# Substitutions in a nanobody against a SnoaL-like protein

The target was a SnoaL-like domain-containing protein from Pseudomonadota.

Target sequence: MTANFTGPLEDRVAIREVIETYADAVNRFDEELWASLWVEDSHWDLSHYPELGIVNGKRAIVDLWRSAMPAYPQLSFMVTIGAIRVDGDAAEARAYISEVYAEPGTERDKRARACYNDRLVRRDGRWFLQSRVFNIIHQT

Starting nanobody, numbered sequentially along the chain: QLQLVESGGGLVQAGGSMRLSCAASGTLNIDEMGWHRQAPGKQRELVAKIDDDGIYYDDSVKGRFTISRDNTKNTVYLQMNSLKVEDTAVYYCAANPNKDARLYYWGQGTQVTVSS

Predicted starting complex, target first:
């Protein structure tokens, strides 16, 4: 039976903090903090939406995220971590996302529930997102 | 990748008119196009948008502004009449190729300044 949480405790805590810091940066609209979580050779796989595909490289990832922020000033982003598995300087994680937001021009809340499947790398003593694969579970 | 090129803007006297236009480059279908504005120190706010479901105007511009779209050129227009000093802001063209993805593309913005 494979455990959901494996590897050194210190690494698992640091990875939790990366994933939770991601959510905090989204909720606070903190671009600098959000950007700091990605390694330069990273991938944001949004191919669930054909128009977006896979966004390659930190600069492109941050540019796309910055572009989205002004339209959803009341977005709420919650995360629950399902798994963290560390293997040396590499790790994978599974994170469940709950977002509440409103379309521009309306006050009615919409919801998205999703899952991220992540790969992380340790560089210079810190953990970073190398890839995040987004999959929708349900969206109203 | 979608890029938006805005034109128009500038200085106009209160009561005057101005037309903004914005062309989207690329071949993507675009569900929604529209205009937002941002005055200094304020949040960016929706002014008008158009999609397959219809047209939306903010209450502050109804009857004065008209949005239209030429789908053959992926171009959106904002005709602004009876301009007021409170319409002074940076106006941003916005495009949302897929509303469920919640990712907007924005122009660089064009300043509209209404003087009394």
């Amino acid at each position: 039976m494979t455990a959901n949480f494996t590897g050194p405790l210190e690494d698992r805590v640091a990875i939790r903090e990366v994933i939770e810091t991601y959510a905090d940066a989204v909720n606070r609209f903190d671009e600098e903090l959000w950007a700091s979580l990605w390694v330069e050779d990273s991938h944001w796989d949004l191919s669930h939406y054909p128009e977006l595909g896979i966004v390659n490289g930190k600069r492109a990832i941050v540019d796309l995220w910055r572009s989205a922020m002004p339209a959803y000033p009341q977005l709420s982003f919650m995360v629950t971590i399902g798994a963290i598995r560390v293997d040396g300087d590499a790790a994978e994680a599974r994170a469940y996302i709950s977002e509440v937001y409103a379309e521009p021009g309306t006050e009615r809340d919409k919801r998205a529930r999703a899952c991220y499947n992540d790969r992380l790398v340790r560089r210079d003593g810190r953990w970073f997102l190398q890839s995040r694969v987004f999959n929708i579970i349900h969206q109203t | 990748q979608l890029q938006l090129v805005e034109s128009g803007g500038g200085l106009v006297q209160a009561g005057g008119s101005m037309r903004l236009s914005c062309a989207a480059s690329g071949t993507l279908n675009i569900d929604e196009m529209g205009w937002h504005r941002q005055a200094p120190g304020k949040q960016r706010e929706l002014v008008a948008k158009i999609d397959d479901d219809g047209i939306y105007y903010d209450d502050s511009v109804k009857g004065r502004f008209t949005i239209s779209r030429d789908n053959t050129k992926n171009t959106v227009y904002l005709q602004m009449n009876s301009l007021k000093v409170e319409d002074t802001a940076v106006y941003y063209c916005a495009a949302n190729p897929n509303k469920d993805a919640r990712l907007y593309y924005w122009g660089q913005g064009t300043q509209v300044t209404v003087s009394s």

All structures and binding outcomes here were predicted by computation, and none came from an assay.

## Trial 1: lysine 99 to valine

Changing lysine 99 to valine in CDR3 rendered the binder less potent in predicted binding than the starting design, which remained the template. Lys99 had only grazed target Tyr72 and Glu103, yet the valine variant could not be placed reliably. The positive charge may have offered a longer-range attraction to Glu103.

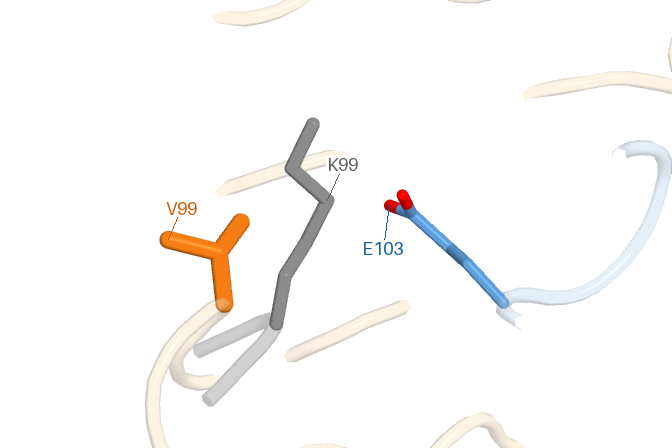
Lysine 99 to valine beside target Glu103, with the old side chain gray, the new one orange and the target blue. The close-ups each come from a single predicted structure, whose polar contacts are dashed; a bond that most other predictions lack is treated as absent in the text.

## Trial 2: arginine 102 to leucine

When the binder carried arginine 102 to leucine, its predicted affinity fell sharply. In CDR3, Arg102 had formed a salt bridge with target Glu99 and rested against target Tyr72 and Tyr101. Leucine, shorter and uncharged, could not supply that bridge, which probably explained why no dependable complex emerged.

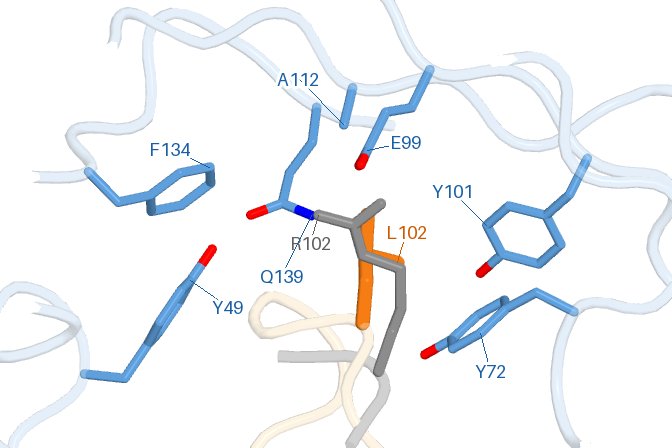
Arginine 102 to leucine among target residues including Tyr72, Glu99 and Tyr101.

## Trial 3: tyrosine 104 to leucine

Modelling placed tyrosine 104 to leucine below the template. The CDR3 tyrosine had lain against target Ala71, Tyr72 and Pro104, with a backbone hydrogen bond to target Ser67. The variant's binding mode was uncertain, suggesting that a flat ring suited this surface better than a branched chain.

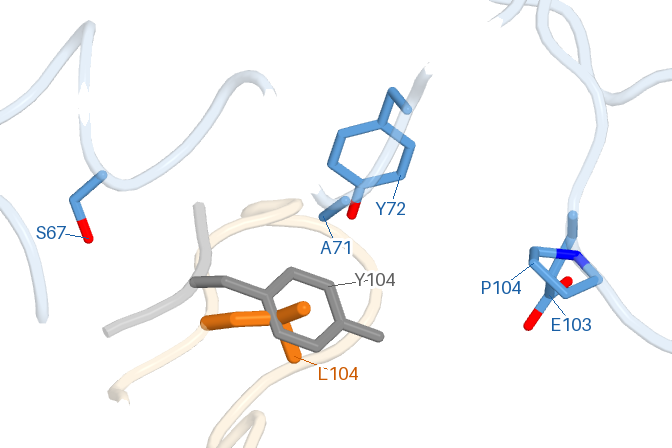
Tyrosine 104 to leucine near target Ser67, Ala71, Tyr72 and Pro104.

## Trial 4: leucine 103 to phenylalanine

Predicted binding by the leucine 103 to phenylalanine variant resembled that of the template, so leucine stayed. The ring kept this CDR3 position's contacts with target Leu52, Leu64 and Ala68 and also reached target Trp44 and Leu46. Binder Leu28 newly met target Glu51. The hydrophobic patch apparently had room for a larger side chain, although the added contacts brought no clear benefit.

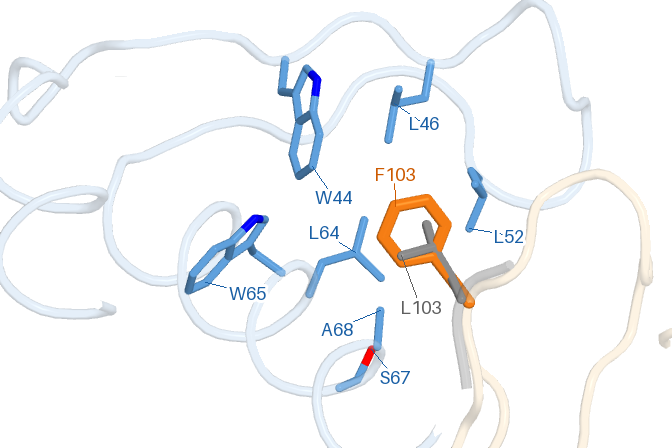
Leucine 103 to phenylalanine among target Trp44, Leu46, Leu52, Leu64 and Ala68.

## Trial 5: tyrosine 56 to glutamate

Changing tyrosine 56 to glutamate in CDR2 made the binder more potent in predicted binding, and the variant became the template. Tyr56 had leaned on target Gly105. Glu56 instead formed a salt bridge with target Arg108, which seemingly outweighed its proximity to the negative target Glu103.

Nearby contacts shifted too. Framework Leu46 moved from target Pro104 to Gly105, gaining a hydrogen bond between backbones, while binder His36 settled against Pro104. Hydrogen bonds from binder Lys49 to target Pro104 and from binder Tyr104 to target Ser67 disappeared.

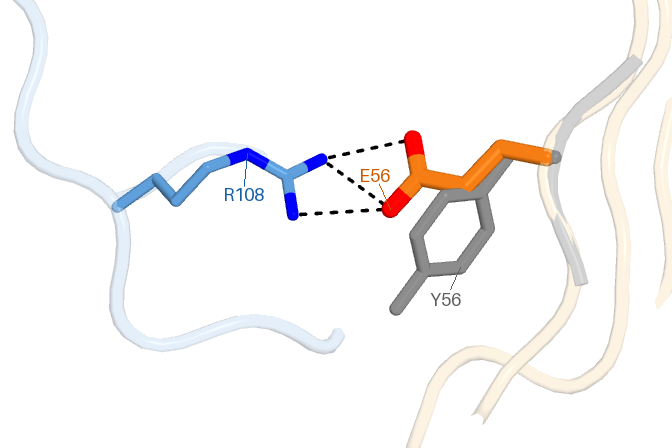
Tyrosine 56 to glutamate beside target Arg108, with the old binder laid onto the new pose.

## Trial 6: glutamate 32 to leucine, glutamate 56 to tyrosine, alanine 101 to serine

With glutamate 32 to leucine, glutamate 56 to tyrosine and alanine 101 to serine, expected affinity fell. Position 32 in CDR1 had no lasting target contact in either form, and Ser101 in CDR3 kept alanine's contact with target Tyr49 but lost target Leu52. Restoring Tyr56 traded the salt bridge to target Arg108 for packing on target Gly105. Given trial 5, that reversal probably contributed.

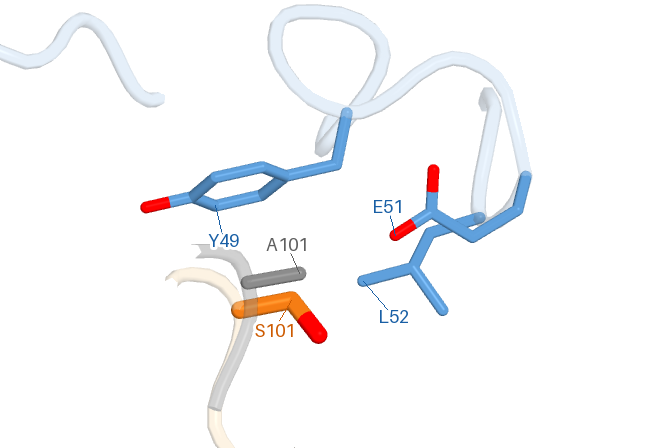
Alanine 101 to serine near target Tyr49, Glu51 and Leu52.

## Trial 7: lysine 49 to serine, glutamate 56 to arginine, aspartate 100 to isoleucine

Computation ranked lysine 49 to serine, glutamate 56 to arginine and aspartate 100 to isoleucine together far below the template, with no trustworthy bound structure. In CDR2, Lys49 had paired with target Glu103, and Glu56 with target Arg108. In CDR3, Asp100 had made backbone hydrogen bonds to target Tyr49 and Gln139. Removing both charge pairs and putting arginine near Arg108 was plausibly costly, but the effects were not separated.

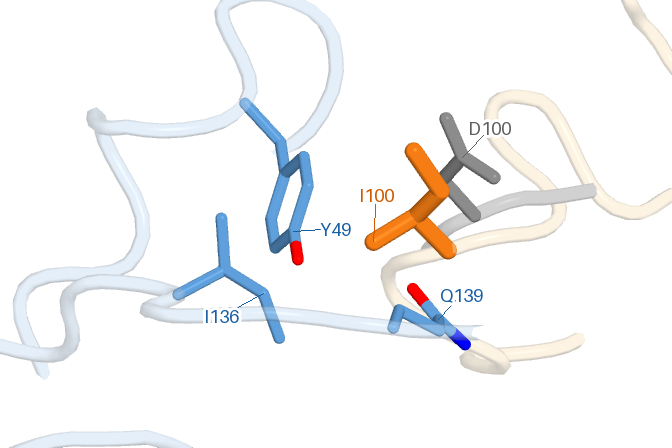
Aspartate 100 to isoleucine near target Tyr49, Ile136 and Gln139.

## Trial 8: leucine 103 to tyrosine

Modelled binding by the leucine 103 to tyrosine variant trailed that of the template. Leucine had touched target Leu52 and Leu64, whereas tyrosine touched target Leu46 and Leu52. In this arrangement, losing Leu64 or bringing a hydroxyl among hydrophobic side chains may have been unfavorable.

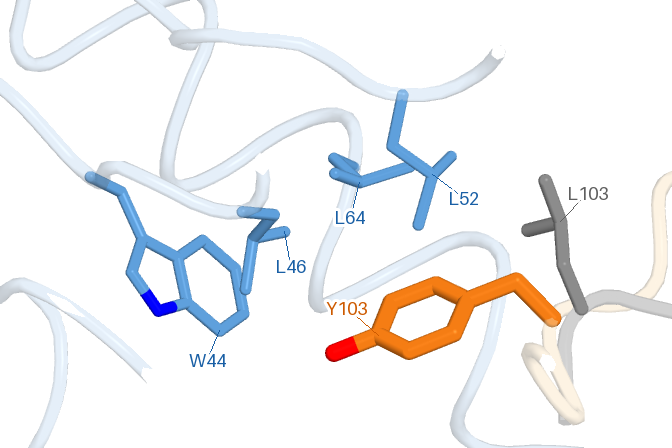
Leucine 103 to tyrosine among target Trp44, Leu46, Leu52 and Leu64.

## Trial 9: aspartate 100 to glutamate, arginine 102 to histidine, leucine 103 to arginine

Together, aspartate 100 to glutamate, arginine 102 to histidine and leucine 103 to arginine rendered the binder far less potent in predicted binding, and left its placement unresolved. Asp100 had engaged target Tyr49 and Gln139. Histidine probably could not replace the salt bridge from Arg102 to target Glu99, and Arg103 put a charge where leucine had met target Leu52 and Leu64. No single substitution could be blamed.

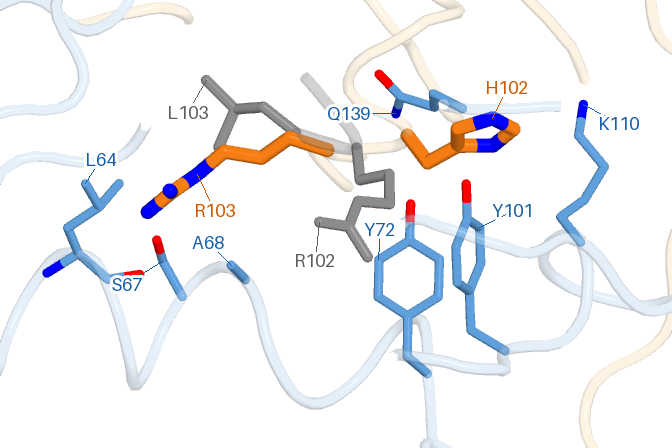
Arginine 102 to histidine and leucine 103 to arginine, laid onto the earlier pose near target Leu64, Tyr72 and Tyr101.

## Trial 10: asparagine 29 to serine, proline 97 to leucine, leucine 103 to tyrosine

When the binder carried asparagine 29 to serine, proline 97 to leucine and leucine 103 to tyrosine, its predicted affinity rose, and all three entered the template. Position 29 in CDR1 made no steady contact, and position 97 in CDR3 only brushed target Glu51, before and after. Tyr103 kept target Leu52 and Leu64, added packing against Ser67 and Ala68 of the target helix, and hydrogen-bonded to Ser67.

Binder Gln43 gained contact with target Pro73, and binder Arg102 with target Tyr49. Binder Asn98 let go of target Glu51, and binder Asp100 lost its backbone bond to Tyr49. Since Tyr103 alone had fared worse, one or both companions evidently mattered. Removing the rigid proline may have let the loop seat the ring differently.

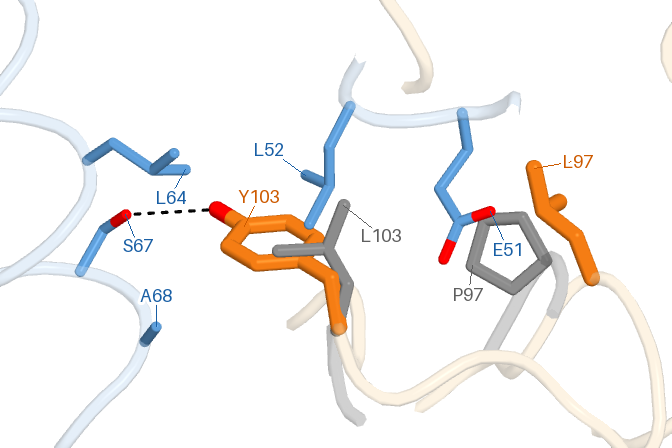
Leucine 103 to tyrosine and proline 97 to leucine with target Glu51, Leu52, Leu64, Ser67 and Ala68.

## Trial 11: alanine 101 to asparagine, tyrosine 103 to histidine, tyrosine 105 to lysine

The prediction put alanine 101 to asparagine, tyrosine 103 to histidine and tyrosine 105 to lysine jointly far below the template, without a credible complex. Within CDR3, Ala101 had skimmed target Tyr49 and Glu51, and Tyr105 had skimmed Glu51. The smaller, more polar histidine may have replaced Tyr103 poorly against target Leu52, Leu64 and Ser67, though its share of the loss was unknown.

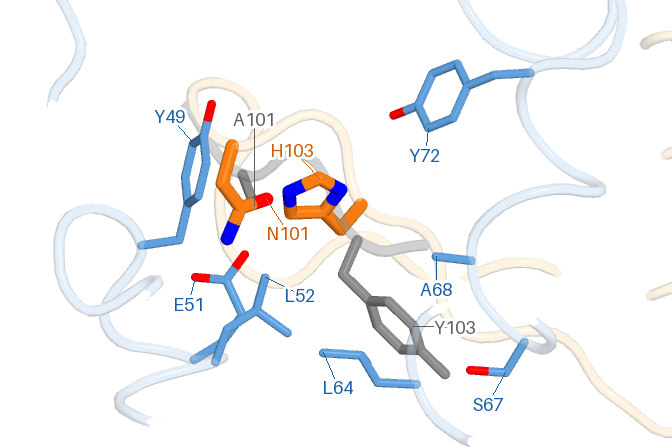
Tyrosine 103 to histidine and alanine 101 to asparagine, laid onto the earlier pose near target Tyr49, Leu52, Leu64 and Ser67.

## Trial 12: asparagine 96 to leucine

Computed binding by the asparagine 96 to leucine variant surpassed that of the template, which it replaced. Neither residue at this CDR3 position held a stable contact with the target, so the contacts did not explain the gain. An effect on the loop's own shape was one possibility.

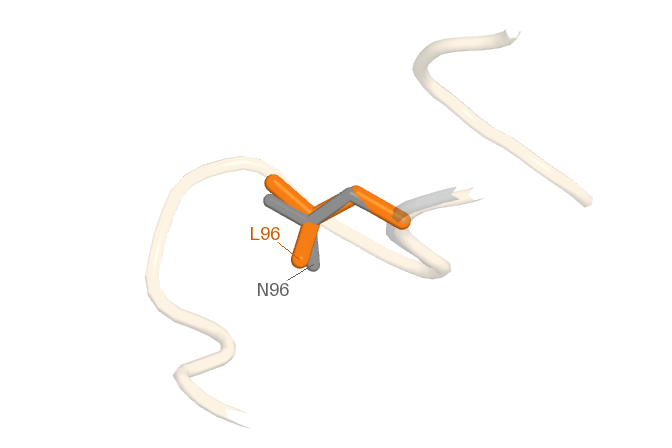
Asparagine 96 to leucine, with no target residue close enough to be drawn.

## Trial 13: aspartate 100 to proline, tyrosine 103 to methionine, tyrosine 104 to aspartate

Combining aspartate 100 to proline, tyrosine 103 to methionine and tyrosine 104 to aspartate left the binder much less potent in predicted binding, with no reliable pose. Asp100 had by then only light contact with target Tyr49 and Gln139, while Tyr103 had engaged the target helix and Tyr104 had covered target Pro104. Losing both rings or constraining the backbone with proline could each have contributed.

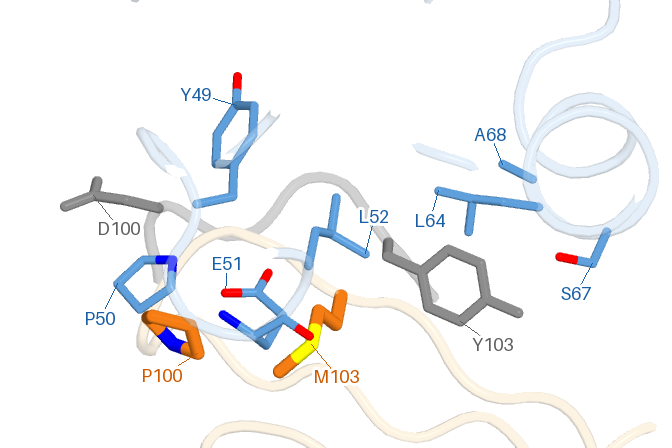
Tyrosine 103 to methionine and aspartate 100 to proline, laid onto the earlier pose near target Tyr49, Leu52, Leu64 and Ser67.

## Trial 14: tyrosine 104 to alanine

With tyrosine 104 to alanine, expected affinity dropped steeply, and the binder's position became uncertain. A methyl group presumably could not replace the ring against target Pro104. Leucine had also lost ground here on an earlier template, consistent with the favorable stacking of aromatic rings on proline.

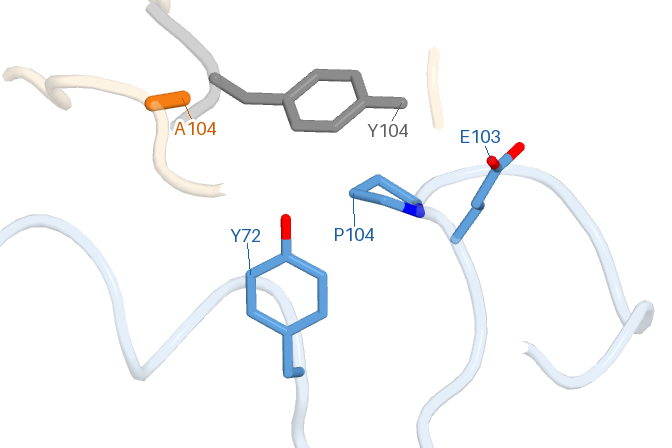
Tyrosine 104 to alanine near target Tyr72, Glu103 and Pro104.

## Trial 15: arginine 102 to serine

Modelling ranked arginine 102 to serine far below the template and yielded no convincing complex. Arg102 had packed against target Tyr49 and Tyr101, bridged to target Glu99 and hydrogen-bonded through its backbone to target Tyr72. Polarity alone seemed insufficient without arginine's reach and charge.

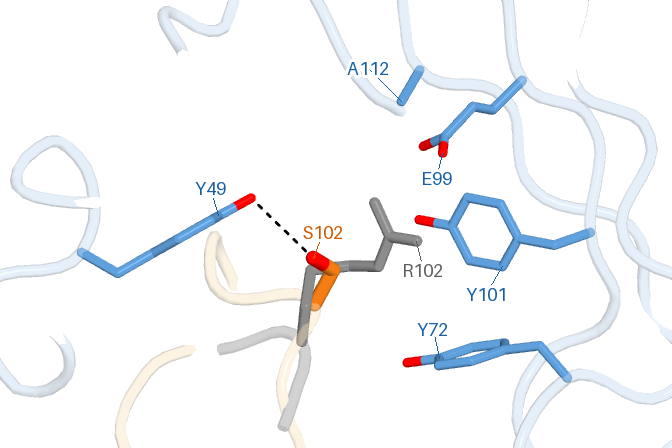
Arginine 102 to serine among target Tyr49, Tyr72, Glu99 and Tyr101.

## Trial 16: alanine 101 to serine

Predicted binding by the alanine 101 to serine variant roughly matched that of the template, and alanine was retained. Serine turned a glancing contact with target Glu51 into a hydrogen bond, but binder Arg102 lost its packing against target Tyr49. The two changes may have cancelled out.

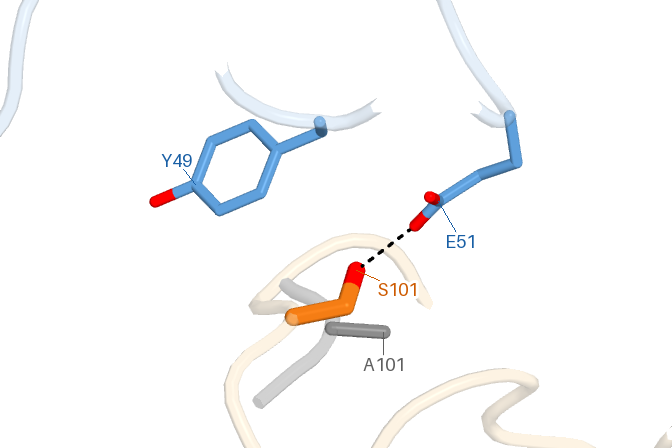
Alanine 101 to serine beside target Tyr49 and Glu51.

## Trial 17: arginine 102 to proline

Changing arginine 102 to proline rendered the binder far less potent in predicted binding, with no well-defined bound arrangement. Like leucine and serine, proline lacked the charge for target Glu99 and probably the length to lie along target Tyr49 and Tyr101. It may also have distorted the backbone that had bonded to target Tyr72.

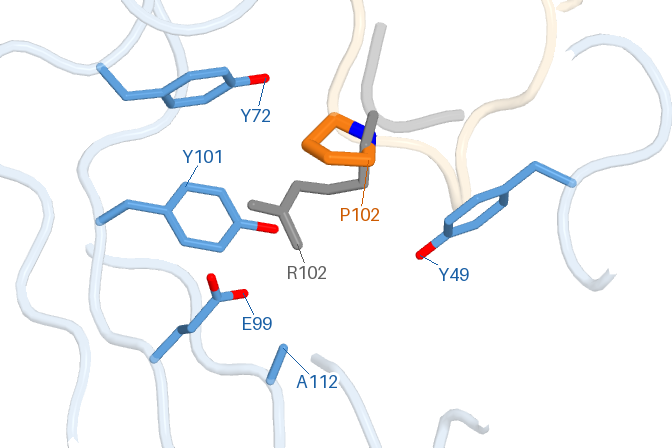
Arginine 102 to proline among target Tyr49, Tyr72, Glu99 and Tyr101.

## The final design

The best design came from trial 12. It carried asparagine 29 to serine, tyrosine 56 to glutamate, asparagine 96 to leucine, proline 97 to leucine and leucine 103 to tyrosine. Its predicted binding was far better than that of the starting design, and its interface was modelled with confidence.

Final sequence: QLQLVESGGGLVQAGGSMRLSCAASGTLSIDEMGWHRQAPGKQRELVAKIDDDGIEYDDSVKGRFTISRDNTKNTVYLQMNSLKVEDTAVYYCAALLNKDARYYYWGQGTQVTVSS

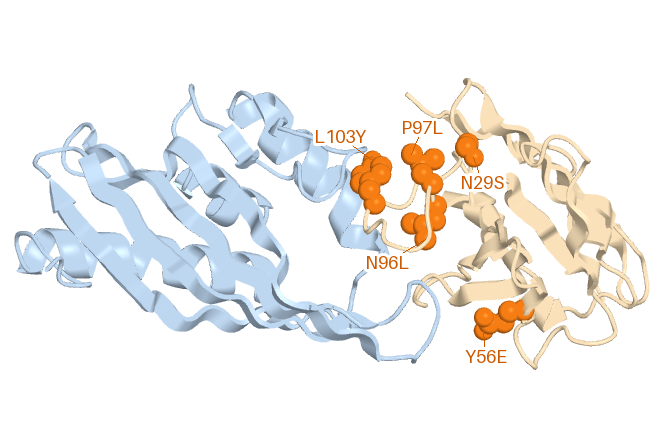
The final complex, with the target pale blue, the binder pale orange and side chains that differ from the start as orange spheres.

## What the predictions favored

The predictions favored an interface centered on three CDR3 residues. Position 102 called for arginine, long and positive, to reach target Glu99 beside the target's tyrosines. Position 103 suited a large, mostly hydrophobic side chain against target Leu52 and Leu64. Leucine and phenylalanine were comparable, while tyrosine bonded to target Ser67 and came out ahead only alongside binder Ser29 and Leu97. Position 104 favored tyrosine's ring against target Pro104.

In CDR2, the preferred pattern was complementary charge, with Glu56 facing target Arg108 and Lys49 facing target Glu103. Framework His36, Gln43 and Leu46 added packing against target loops, and binder Leu96 was favored without any steady contact.

The predictions argued against replacing binder Arg102, removing the ring at 104 or giving up the acid at 56. Arginine, histidine and methionine at 103 were disfavored only in combinations, so their individual effects remained open. Extra contacts or an added hydrogen bond did not by themselves ensure better predicted binding.